Scientist: The target is cyclic pyranopterin monophosphate synthase from Chloroflexus aurantiacus: MSEAHNELTHLDAAGHARMVDVGDKAVTAREAVARGRVVMQPETLALIMDGKLPKGDVLAVARVAGIMAAKRTAELIPLCHLLNLSHASVQFTPDPASNALEIEATVRCQGQTGVEMEALTAVSIAALTIYDMCKAVDKTMQIDQIRLIAKRGGRSGDWQRPR

The starting minibinder is: QENYEEEISKLFDKILEARKNPENSEEYKEALKKLMNYLAKLAKKFSKEERKELIDLIADLFEENTVELDEEFMEAFQKFIVEFFYPR

Colleague: Every structure and binding outcome we discuss is computed rather than measured.

Scientist: What's the binding verdict on Phe73Ala, in the binder's fourth helix?

Colleague: Indifferent: no real change is predicted. Alanine gives up the ring's contact with target Met68, and binder Leu69 loses target Lys71. The ring seems dispensable, perhaps because other residues also cover Met68. The starting sequence remains the working design.

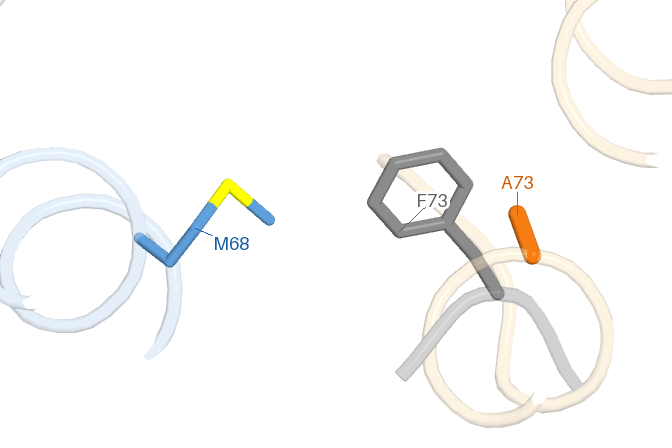
Phe73Ala beside target Met68, with the old side chain gray, the new one orange and target residues blue. The close-ups each come from a single predicted structure, whose polar contacts are dashed; the text counts only contacts that most of the models share.

Scientist: What happens to binding in the Ile55Leu mutant, in helix 3?

Colleague: It's predicted to go up. Both side chains nestle against target Ala60, Val61 and Val64, and binder Lys52 loses its salt bridge to target Asp57, so the contacts don't explain the gain. Leucine's shape may suit this nonpolar patch better. This becomes the working design.

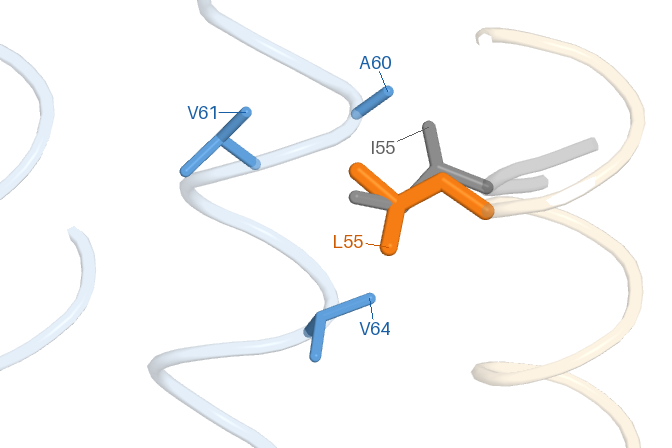
Ile55Leu with target Ala60, Val61 and Val64.

Scientist: Would Glu63Tyr, further along that helix, hurt the binder's grip?

Colleague: Yes, predicted binding weakens greatly. Glutamate forms a salt bridge with target Arg63, rests against His87 and Ser89, and shares a backbone hydrogen bond with Ala88. The mutant has no reliable placement, possibly because a bulky, neutral ring fits this site poorly.

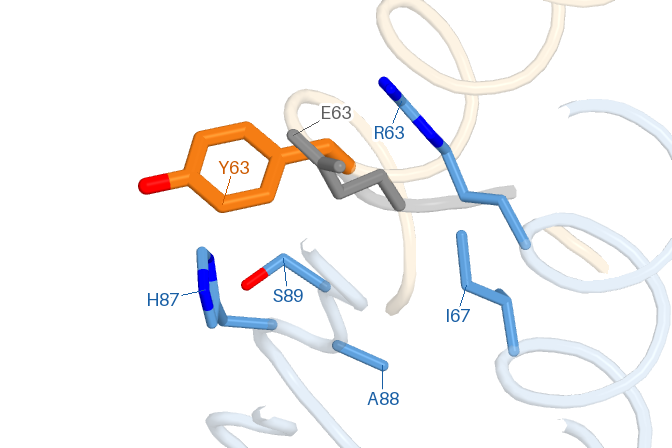
Glu63Tyr with target Arg63, His87, Ala88 and Ser89.

Scientist: What's your best estimate: does Asp56Tyr, also in helix 3, strengthen, weaken or preserve binding?

Colleague: Weakens, by this estimate. It trades a salt bridge with target Arg63 for contact with Ala60. Binder Lys52 regains its bridge and Phe62 reaches target Ile67, but these apparently don't repay the lost charge pair.

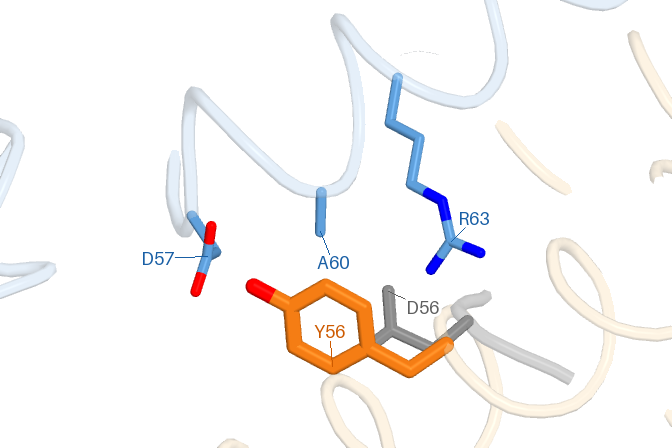
Asp56Tyr with target Asp57, Ala60 and Arg63.

Scientist: If we make Ala59Met, one turn along, do we lose affinity?

Colleague: Yes, predicted affinity falls. Alanine touches target Arg63, while methionine also reaches Val64 and Ile67. The binder's following loop gains contacts, but its Leu55 loses target Val61, and its Phe62 loses target Met68 and Lys71. The longer side chain may displace its neighbors.

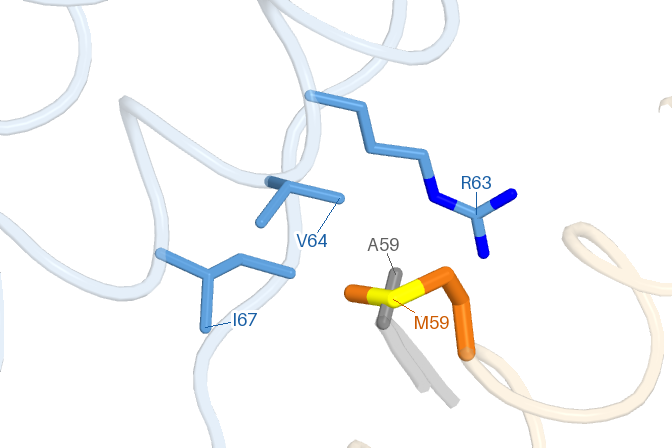
Ala59Met with target Arg63, Val64 and Ile67.

Scientist: What's the verdict on Lys52Met, earlier in helix 3?

Colleague: Unfavorable: weaker binding is predicted. Either residue lies against target Asp57, so the contacts offer no clear cause. Lysine's positive charge may help near that acid even without a steady salt bridge.

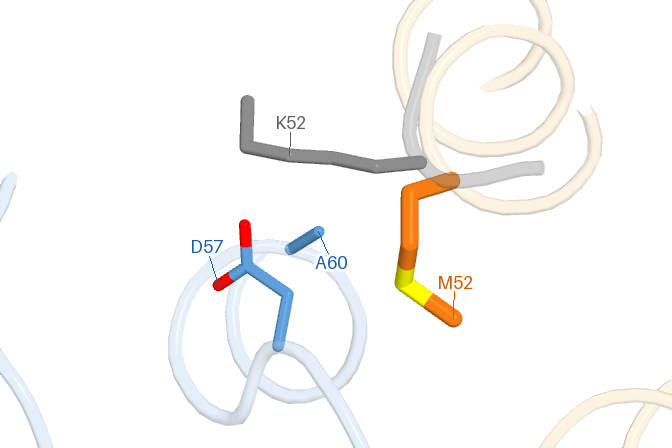
Lys52Met with target Asp57 and Ala60.

Scientist: What happens with Glu63Lys/Asn65Arg/Leu69Pro, spanning helix 3 and the next loop?

Colleague: Binding is expected to drop sharply, and no dependable complex emerges. In the working design, Glu63 pairs with target Arg63, Asn65's backbone bonds to target Lys71, and Leu69 touches target Met68, Lys71 and Arg72. Added positive charges may be repelled there, and proline may distort the loop, but we can't single out one mutation.

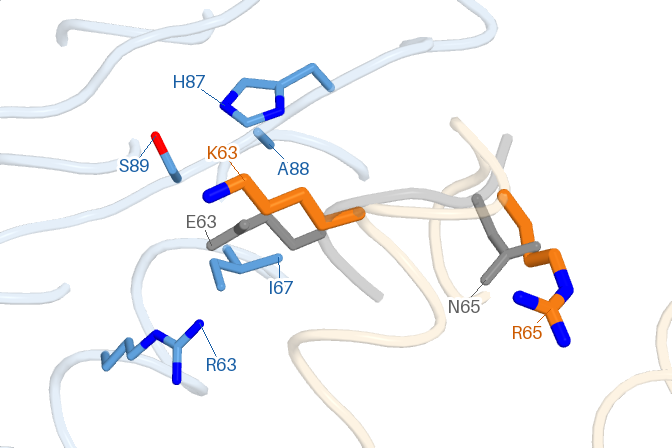
Glu63Lys/Asn65Arg laid onto the earlier design's pose, with target Arg63, His87 and Ser89.

Scientist: Would Phe62Gly/Glu63Arg/Phe85Glu, across helices 3 and 4, hurt the grip?

Colleague: Yes, severely, by the prediction, which finds no trustworthy binding arrangement. The mutations remove Phe62's ring from target Met68 and Phe85's from target Val61, and reverse the charge facing target Arg63. Any of these could contribute.

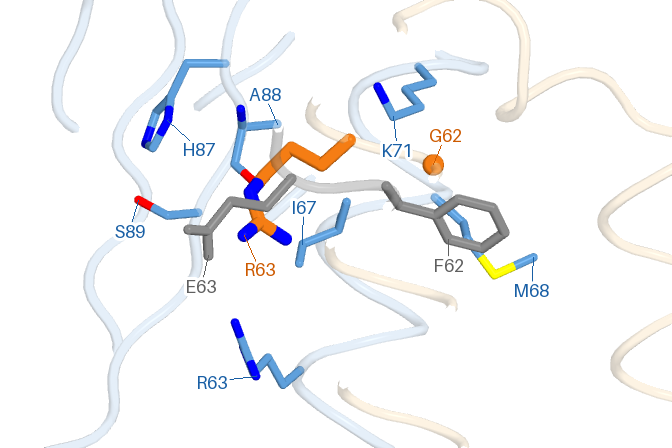
Phe62Gly/Glu63Arg laid onto the earlier design's pose, with target Arg63, Met68, Lys71 and His87.

Scientist: Would you estimate that Glu63Ala alone strengthens, weakens or preserves binding?

Colleague: Weakens, by this estimate. Alanine keeps the backbone bond to target Ala88 and adds one to His87, but loses the Arg63 salt bridge and the packing against His87 and Ser89. That suggests the glutamate side chain itself matters.

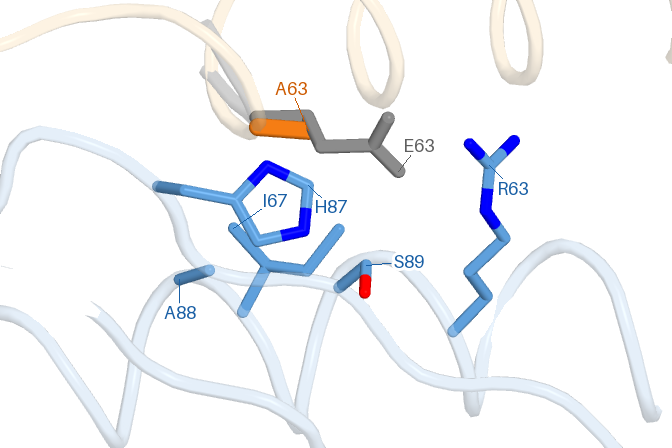
Glu63Ala with target Arg63, His87, Ala88 and Ser89.

Scientist: If we make Glu63Trp, do we lose affinity?

Colleague: Yes, predicted affinity falls steeply, and the binder can't be placed with confidence. Like tyrosine, tryptophan fares worse than alanine, suggesting that bulk adds a penalty beyond losing the salt bridge.

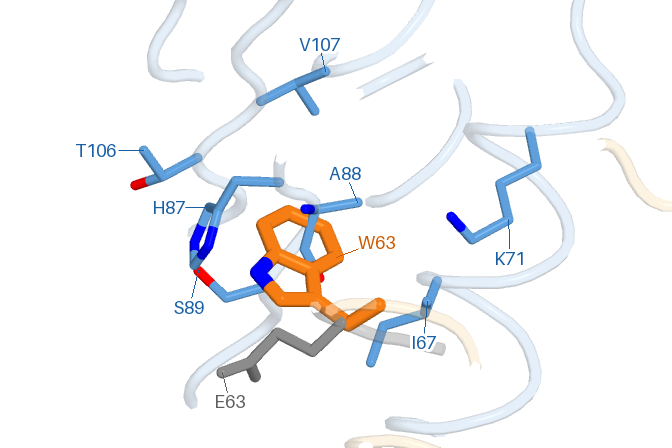
Glu63Trp laid onto the earlier design's pose, with target Ile67, Lys71, His87 and Ala88.

Scientist: What's the verdict on Leu69Gln, in the loop?

Colleague: Indifferent: predicted binding is about the same. Leucine lies across target Met68, Lys71 and Arg72. Glutamine keeps only Lys71 but hydrogen-bonds to its backbone, plausibly an even trade. The working design still carries just Ile55Leu.

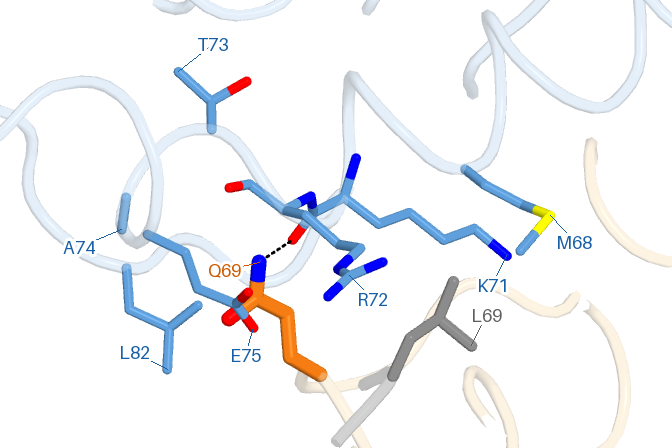
Leu69Gln with target Met68, Lys71 and Arg72.

Scientist: What happens to binding with Phe77Tyr, in helix 4?

Colleague: It's predicted to rise. Both rings sit against target Val64 and Met68, and the added hydroxyl shows no hydrogen bond to the target. Binder Leu55 loses target Val61 and Val64, and binder Tyr86 loses its bond to target Asp132, so the contacts leave the gain unexplained. Tyr77 joins the working design.

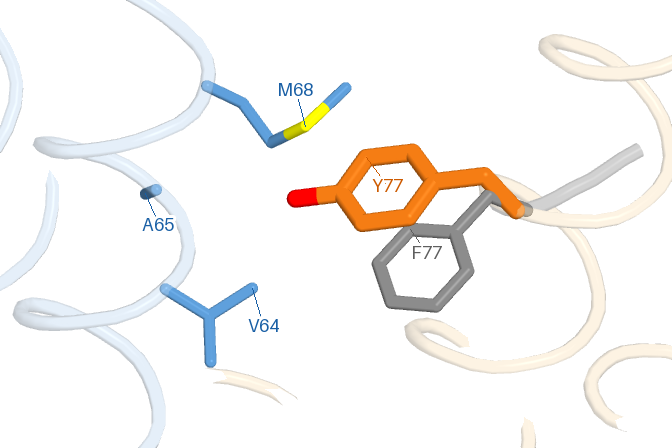
Phe77Tyr with target Val64, Ala65 and Met68.

Scientist: Would Ala59Gly, back in helix 3, hurt the grip?

Colleague: Yes, it's expected to weaken binding. Alanine rests on target Arg63, whereas glycine only grazes Arg63, Val64 and Ile67. Binder Asp56 also loses its salt bridge to that arginine, and glycine's flexibility may loosen the helix. The working design is unchanged.

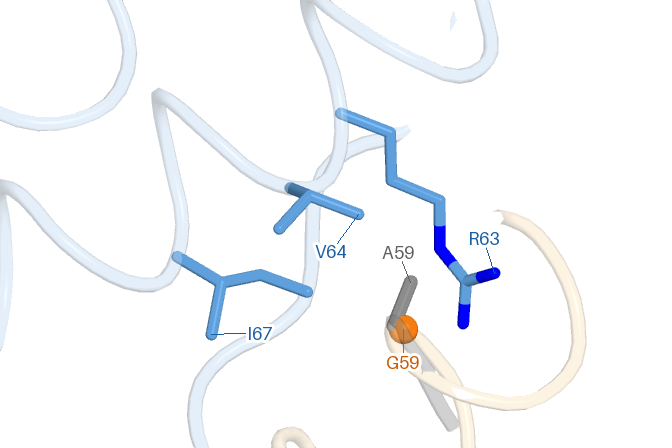
Ala59Gly with target Arg63, Val64 and Ile67.

Scientist: What's your best estimate for Ala59Gly/Val67Phe/Glu68Gln, which combines that mutation with two in the loop?

Colleague: It strengthens binding, by this estimate. Neither original loop residue has a steady target contact. Now Gln68 touches target Leu82 and hydrogen-bonds to Asn84 and the backbone of Leu83, while binder Phe67 brushes target Lys71. Gly59 again makes only glancing contact, and Asp56's bridge is lost. Among other shifts, binder Leu55 recovers target Val61, and binder Tyr86 regains target Asp132 but leaves Lys55.

Since Ala59Gly alone is unfavorable, the loop pair probably supplies the gain, though neither member is tested alone. All three mutations enter the working design.

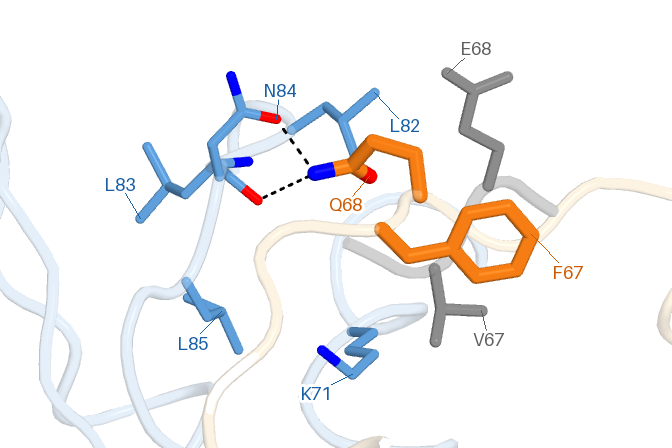
Val67Phe/Glu68Gln with target Lys71, Leu82, Leu83 and Asn84.

Scientist: If we make Phe62Leu, in helix 3, do we lose affinity?

Colleague: No, we're predicted to gain it. Leucine keeps the contact with target Met68 and the backbone bond to Lys71, though it no longer packs against that lysine. Binder Glu63 now leans on target His87, so the smaller side chain may let its neighbor settle in. We carry Leu62 forward.

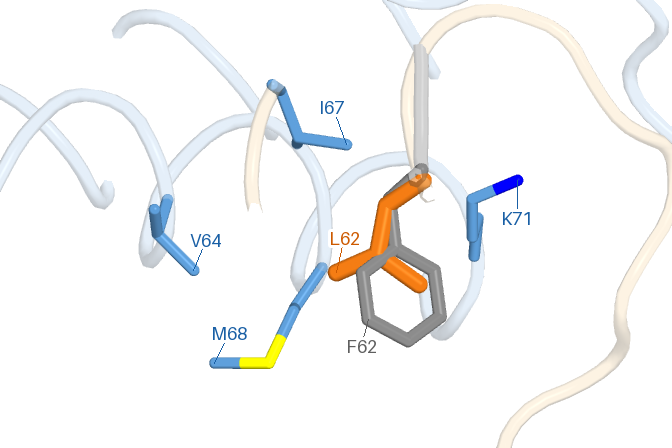
Phe62Leu with target Val64, Ile67, Met68 and Lys71.

Scientist: What's the verdict on Tyr86Asn, in the binder's tail?

Colleague: Unfavorable: predicted binding is weaker. Tyrosine contacts target Lys55 and Met133 and hydrogen-bonds to Asp132, while the shorter asparagine holds nothing steadily. Binder Phe85 takes over the packing, apparently not enough to compensate, and binder Thr66 loses target Asn84. Tyr86 stays.

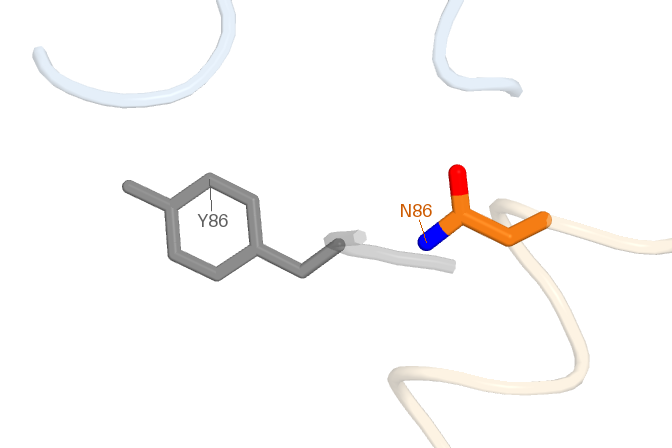
Tyr86Asn, with the old binder laid onto the new pose.

Scientist: Which design comes out best overall?

Colleague: The one carrying Ile55Leu/Ala59Gly/Phe62Leu/Val67Phe/Glu68Gln/Phe77Tyr. It has a confidently modelled interface and is predicted to bind far better than the start: QENYEEEISKLFDKILEARKNPENSEEYKEALKKLMNYLAKLAKKFSKEERKELLDLIGDLLEENTFQLDEEFMEAYQKFIVEFFYPR

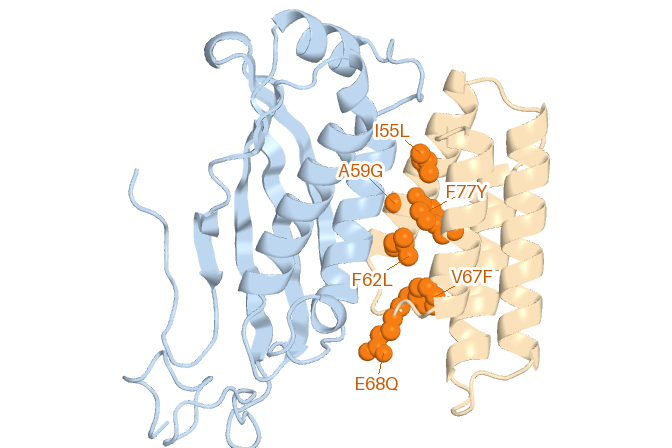
The final complex, with the target pale blue, the binder pale orange and side chains that differ from the start as orange spheres.

Scientist: So what does this target want from a binder?

Colleague: The predictions favor acidic side chains facing target Arg63, especially binder Glu63, with Asp60 also forming a salt bridge. They favor leucines at binder positions 55 and 62 and tyrosine at 77, covering the target's nonpolar stretch of Ala60, Val61, Val64 and Met68. Around that core, they prefer binder Lys52 near target Asp57, binder Tyr86 reaching target Asp132 and Met133, and the binder's Phe67 and Gln68 together, with the amide bonding to the target's loop around Asn84.

They argue against removing the charge at binder positions 52, 56 or 63, shortening Tyr86 to asparagine, or putting methionine at 59. Glycine at 59 is favorable only alongside the loop mutations. Above all, they disfavor large aromatic side chains at 63, and both combinations that place a positive charge there also fare very poorly.